# Substitutions in a helical minibinder against a Mycobacteriaceae tryptophanase

The surface that the binder covered lay mostly along one helix of the target, a tryptophanase from Mycobacteriaceae (the sequence here may be one domain of it). This helix presented a largely nonpolar strip of methionine, tyrosine, valine, glycine and cysteine, with charged residues around its edges and a tryptophan nearby. All structures and binding changes described here were computational predictions, not experimental observations.

Target sequence: MMNCDSKVAWLLADAADPCLTGDERTMVYVELGCGENHLAIERILAVVVENRLPLPAALLNMLNTWLDQYAGSPEEQRLRTLIDKI

Starting binder, 80 residues: VDPAVTRLLKRSKATLQKMVNGPDGADARELIGLLEGQIREVEAAEGDPVASRDVQRESLDLLAQVADLRRRHAAREVAA

The two are predicted to dock like this:
Amino acid sequence: MMNCDSKVAWLLADAADPCLTGDERTMVYVELGCGENHLAIERILAVVVENRLPLPAALLNMLNTWLDQYAGSPEEQRLRTLIDKI
Amino acid sequence: VDPAVTRLLKRSKATLQKMVNGPDGADARELIGLLEGQIREVEAAEGDPVASRDVQRESLDLLAQVADLRRRHAAREVAA
């Protein structure tokens, strides 16, 4: 399951890399390397929303499917809110 | 210093230990040493808002080197 979180986080980072710059980029890749996958995903999605970067539909479907595993948690609700703004 | 930055300095030191015997081992060892020193600087700056701002910038610059290593390591794993 941790491999699943890490796979989701790294795929999202690759898609968002064009808008990851400066200290935000640093924090994302350090968080990923330290296994802080939920924090990295939240940080990436915030940047994606701010820059209005379109994400592939397949990636959005994967994110929503992945989040279903965490239904009801505050983290899931925050991430769902961010995804809705994409 | 931002608690998130302090936490990542400490987490990075711990997690880079996993890379010391691999192809990035020399770089990982160097960064672990730098992280140890930076953690001491963060602790020394506690309670001093001016010092904490300077230490935070230094910490983020060091973490940028860690981020670069993490990206290289991930790319090597894909290529292998």

The binder used its first and third helices. From helix 1, L8 lay against target M27, V30 and E31, R7 and R11 formed salt bridges with target E36, and R11 also hydrogen-bonded to the backbone of target C34. Helix 3 ran from R57, paired with target D23, to A74, which rested on target W10. Each variant was made from the current lead, initially this design, and compared with it.

## R70F

R70F, in helix 3, was predicted to be strongly beneficial. The arginine had leaned on target G33 and hydrogen-bonded to its backbone. Phenylalanine gave up that bond but covered target V30, G33 and C34, and binder T15 also came against C34. Glycine leaves a shallow hollow on a helix, and a flat, nonpolar ring probably filled it better than a flexible, charged chain. This variant became the current lead.

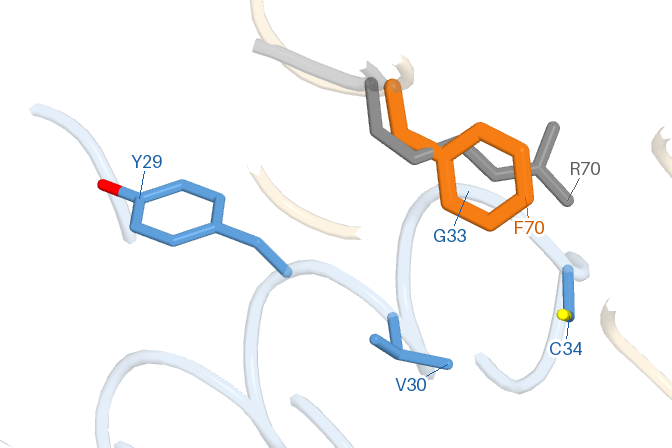
R70F beside target Y29, V30, G33 and C34, with the old side chain in gray, the new one in orange and target residues in blue. The close-ups each come from a single predicted structure, whose polar contacts are dashed; the description keeps to bonds found in a majority of the models.

## F70Y

Adding a hydroxyl with F70Y was predicted to be neutral. Tyrosine covered the same target residues, V30, G33 and C34, suggesting that the ring was what mattered. Binder A67 gained contact with target Y29, while binder V66 lost target V30. The current lead kept F70.

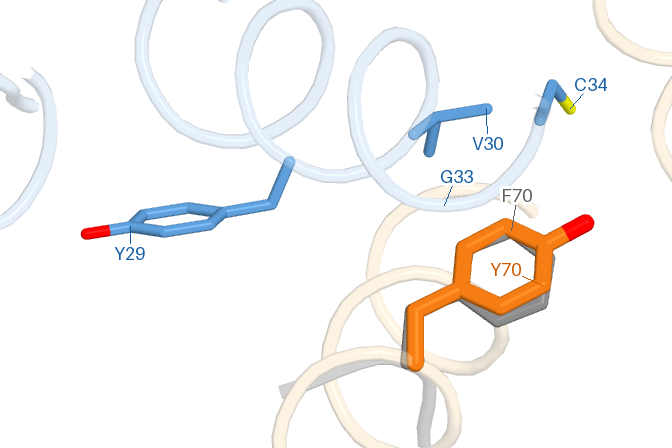
F70Y with target Y29, V30, G33 and C34.

## A64G

The helix 3 substitution A64G was predicted to be harmless. Alanine and glycine both only grazed target T26, so the methyl group apparently contributed little. Alanine was retained.

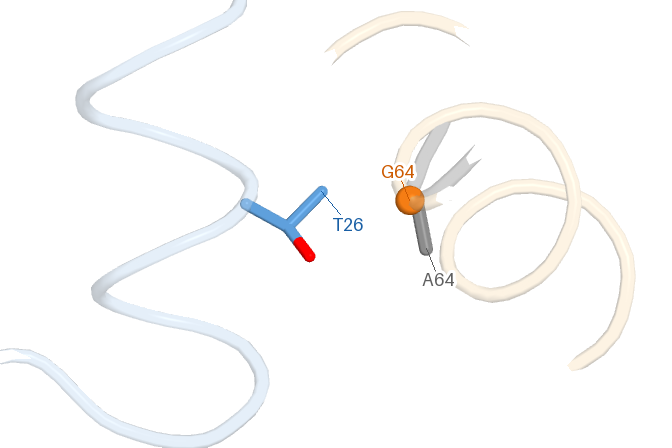
A64G next to target T26.

## E30R+R53A

Together, E30R in helix 2 and R53A in helix 3 had no appreciable predicted effect. Neither binder position made a lasting contact with the target before or after, and neither substitution was kept.

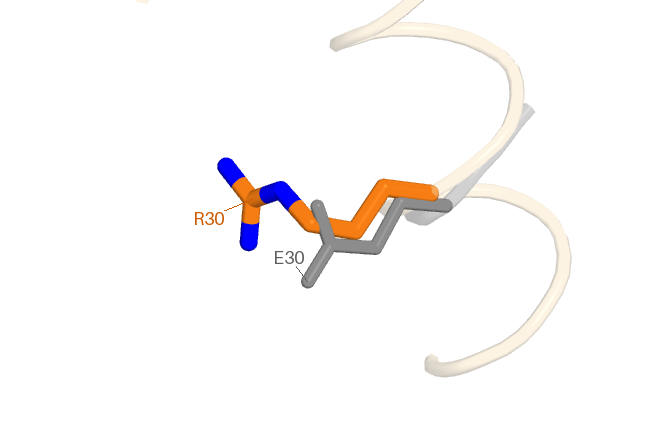
E30R, with no target residue near enough to draw.

## L8E+A67F

The predicted effect of L8E+A67F was strongly negative. In the current lead, L8 had lain against target M27, V30 and E31, and A67 had skimmed target T26, Y29 and V30. The variant could not be placed reliably on the target, so there were no new contacts to interpret. Glutamate may have been unwelcome between nonpolar residues and the acidic target E31, or phenylalanine may have been too large for its gap. The two could not be separated, and both were dropped.

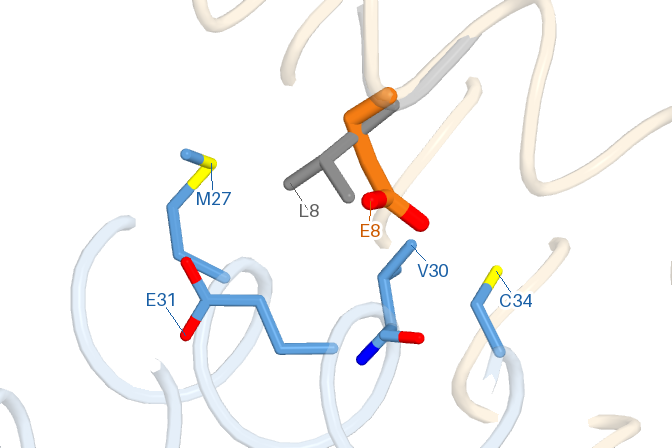
L8E, laid onto the earlier design's pose, with target M27, V30, E31 and C34.

## R71K

R71K, in helix 3, was predicted to be neutral. Arginine had touched target Y29 and the similarly charged R25. Lysine kept Y29 and stayed near R25 while forming a salt bridge with target D17, and binder D68 paired with target R25. Ion pairs at an interface edge compete with water, which may be why these added little. R71 stayed.

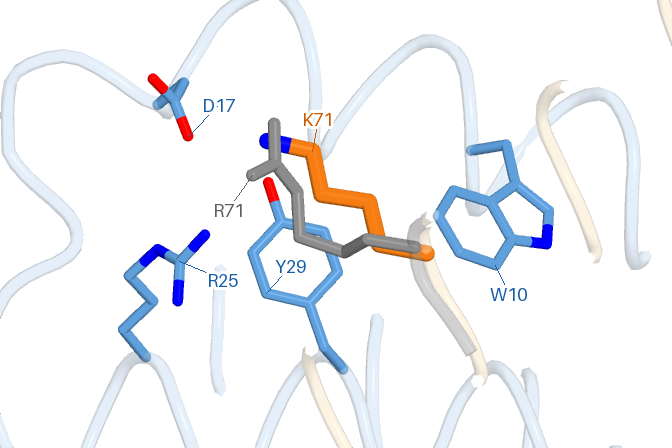
R71K among target W10, D17, R25 and Y29.

## A26P

Placing proline in helix 2 with A26P was predicted to be harmless. Proline can disrupt a helix, but neither residue engaged the target here. The current lead was unchanged.

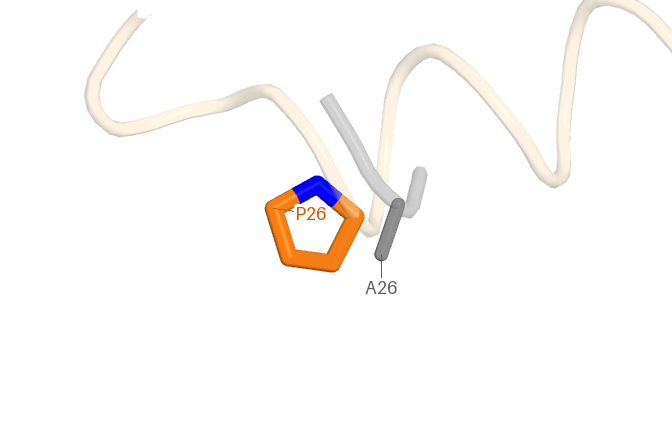
A26P, too far from the target for any of its residues to appear.

## V66L

V66L made essentially no predicted difference. Valine in helix 3 had sat against target V30, whereas the longer leucine only brushed it. Binder E77 gained a hydrogen bond to the backbone of target M1, with no net advantage, and the substitution was not carried forward.

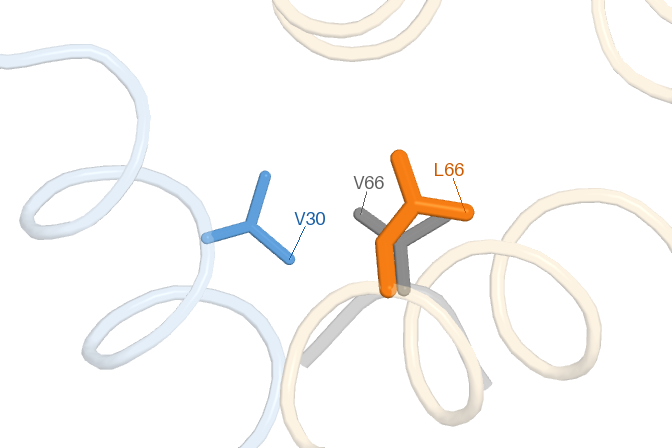
V66L beside target V30.

## S12Y+F70A

Combining S12Y in helix 1 with F70A in helix 3 was predicted to be highly deleterious. Serine had hardly reached target V30 and C34, whereas tyrosine covered V30, G33 and C34, the patch that binder F70 had occupied. A70 made only glancing contact with target W10, Y29 and G33. A ring supplied from helix 1 apparently could not replace the one at position 70, although tyrosine may have carried its own cost. Neither substitution was kept.

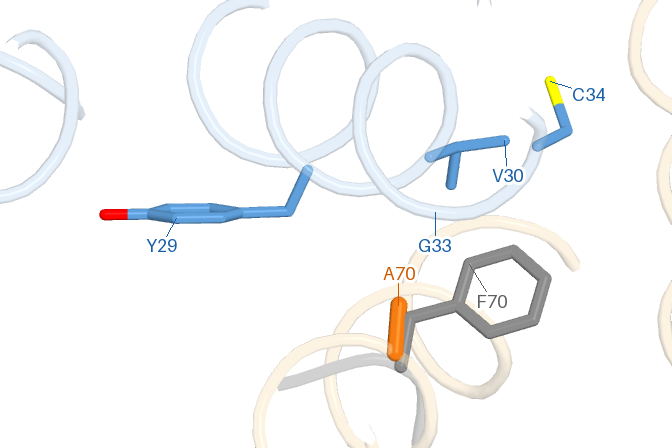
F70A with target Y29, V30, G33 and C34.

## G33P

G33P, in the binder's helix 2, was predicted to be neutral. Despite their very different flexibility, neither glycine nor proline held a contact with the target. The current lead kept glycine.

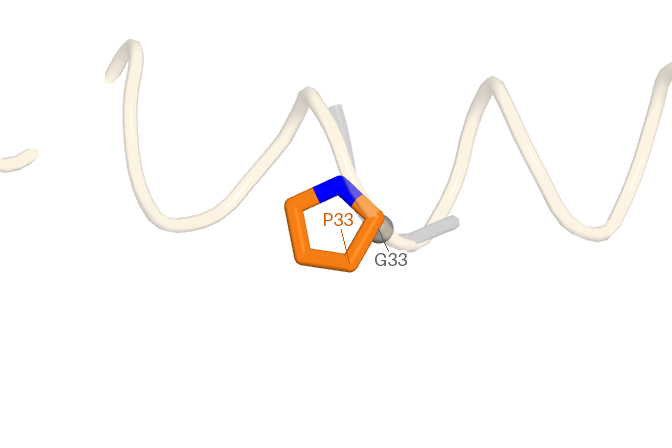
Binder substitution G33P, with no target residue in range.

## L8W+A74H

The predicted effect of L8W+A74H was positive. In helix 1, tryptophan kept leucine's contacts with target M27, V30 and E31 and extended to C34 and E36. In helix 3, histidine kept alanine's contact with target W10 and added M2.

The surrounding interface shifted too. Binder A67 settled against target T26 and Y29, and binder D68 paired with target R25. Meanwhile, binder R7 lost its salt bridge to target E36, and binder R11 and V66 lost their packing against target C34 and V30, respectively. Broader coverage by the larger side chains plausibly explained the gain, but this variant could not assign it to either. It became the current lead.

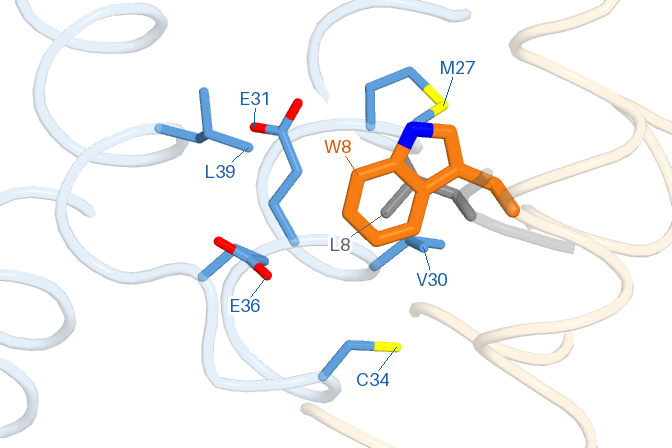
L8W with target M27, V30, E31, C34, E36 and L39.

## W8F+H74V

W8F+H74V was predicted to be harmful. Phenylalanine reached the same target residues as tryptophan, while valine held target W10 but lost M2. New contacts from binder R11 to target C34 and binder L60 to target D23 did not compensate. The loss of M2, or valine's poorer fit in a helix, was a plausible cause, though the smaller ring at position 8 could have contributed. W8 and H74 stayed.

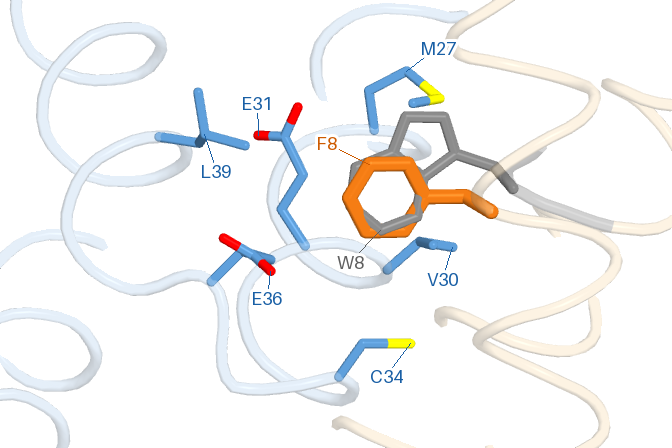
W8F with target M27, V30, E31, C34, E36 and L39.

## L63M

In helix 3, L63M was predicted to be harmless. Leucine had pressed against target V30, while methionine lightly touched target T26, M27 and V30. A close fit there seemed dispensable, but the current lead kept leucine.

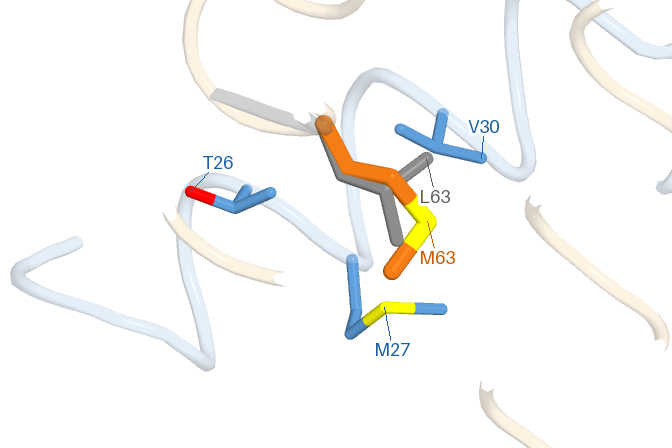
L63M near target T26, M27 and V30.

## R53A

On its own, R53A had a negligible predicted effect. Although it belonged to helix 3, this position had no persistent target partner with either side chain. The substitution was not adopted.

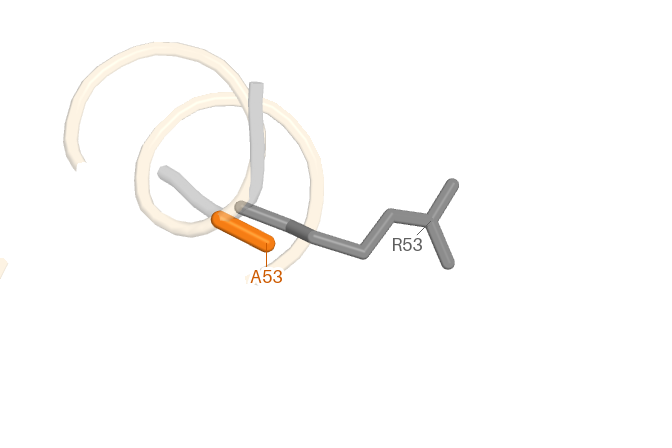
R53A, with no target residue close enough to show.

## A26P with W8 and H74 present

A26P, now made in the lead carrying W8 and H74, was again predicted to be neutral. The position remained outside the interface, and alanine was retained.

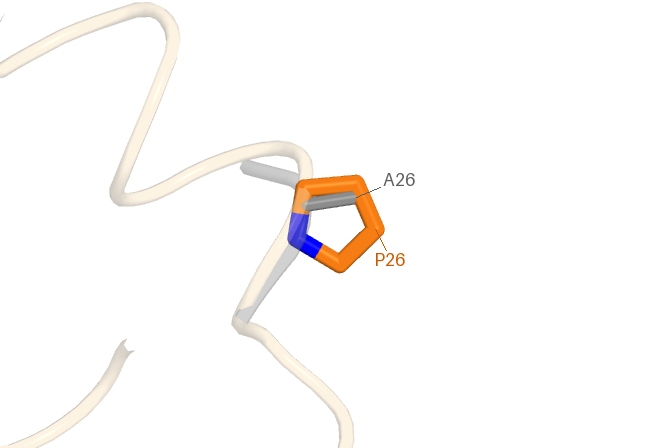
A26P, with no target residue within drawing distance.

## R71E

The charge reversal R71E was predicted to be neutral. Glutamate turned the like-charge approach to target R25 into a salt bridge, but sat near the acidic target D17. Contact with target Y29 persisted. Between these opposite charges, either sign probably met both attraction and repulsion, consistent with the lysine result. R71 remained.

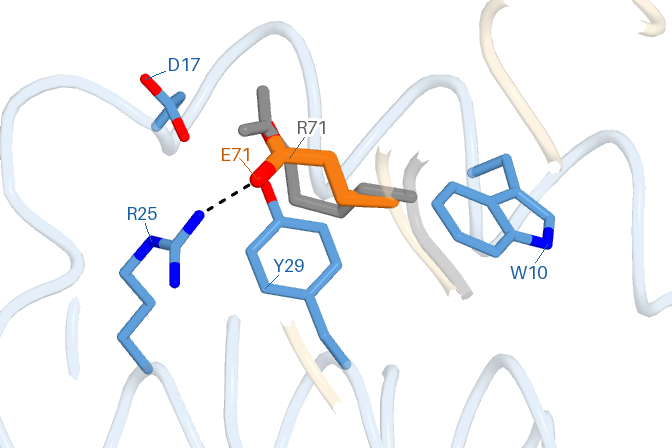
R71E among target W10, D17, R25 and Y29.

## W8L+N21D

Restoring leucine alongside a loop substitution, W8L+N21D, was predicted to be harmless. Leucine kept target M27, V30 and E31 but lost C34 and E36, and binder position 21 had no stable contact either way. Binder R7, R11 and V66 regained their contacts with target E36, C34 and V30, respectively, while binder A67 lost target T26.

These recovered contacts may have offset the smaller side chain. The result also pointed to H74 as the likelier source of the earlier gain, provided N21D was inert. The current lead was unchanged.

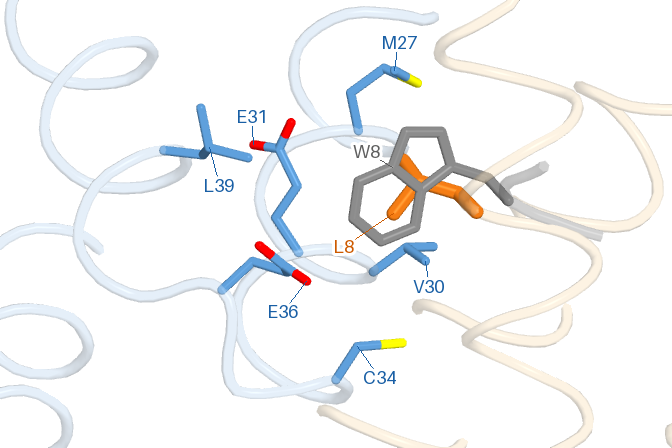
W8L with target M27, V30, E31, C34, E36 and L39.

## T15W

T15W, in helix 1, left predicted binding about the same. Threonine had touched target C34, whereas tryptophan lay across target C34 and G35 and hydrogen-bonded to the C34 backbone. Binder R71 also paired with target D17. The contacts did not explain the lack of benefit, and T15 stayed.

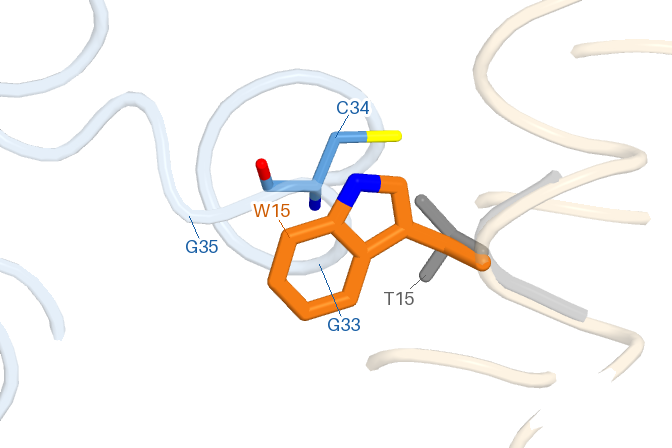
T15W beside target G33, C34 and G35.

## A64L

Enlarging the side chain with A64L was predicted to be neutral. Like alanine and glycine, leucine only grazed target T26. The salt bridge between binder D68 and target R25 disappeared without evident cost. The substitution was not kept.

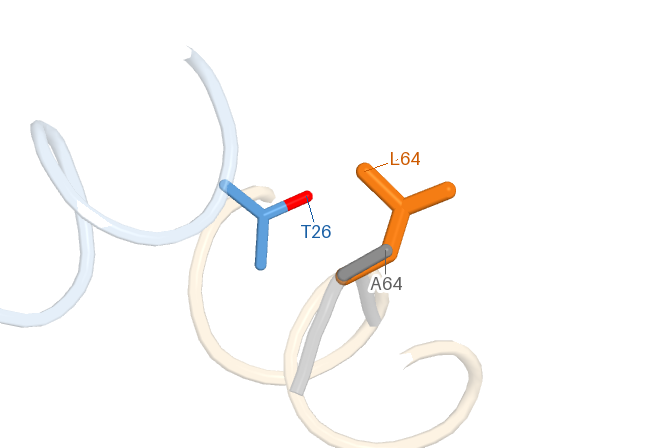
A64L next to target T26.

## The final design: L8W+R70F+A74H

The best design overall carried L8W+R70F+A74H. Their combined predicted effect relative to the start was strongly positive, and the interface was modelled with confidence.

Final binder: VDPAVTRWLKRSKATLQKMVNGPDGADARELIGLLEGQIREVEAAEGDPVASRDVQRESLDLLAQVADLFRRHHAREVAA

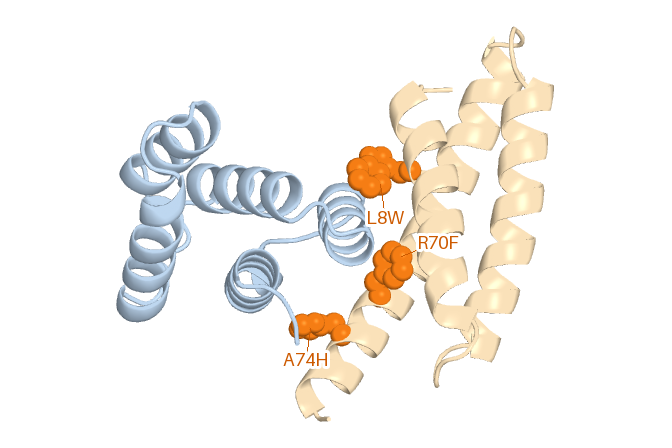
The final complex, with the target in pale blue, the binder in pale orange and side chains that differ from the start as orange spheres.

Above all, the predictions favored an aromatic ring at binder position 70, over target V30, G33 and C34, with phenylalanine and tyrosine serving about equally. At position 8 they favored a sizeable hydrophobic residue against target M27, V30 and E31, where both leucine and tryptophan appeared adequate. Histidine at position 74, reaching target M2 and W10, was probably helpful, although it was never changed alone.

Around this core, binder R11, R57 and D68 paired with target E36, D23 and R25, respectively, though the last pair came and went with little predicted consequence. Binder positions 15, 63, 64, 66 and 71 tolerated the substitutions tried without improving, as did positions away from the interface.

The predictions argued against moving the ring from position 70 to 12, against combining an acid at 8 with bulk at 67, and less strongly against phenylalanine at 8 with valine at 74. They favored a binder that covered the target's nonpolar strip with hydrophobic side chains from both helices and kept its charges at the rim.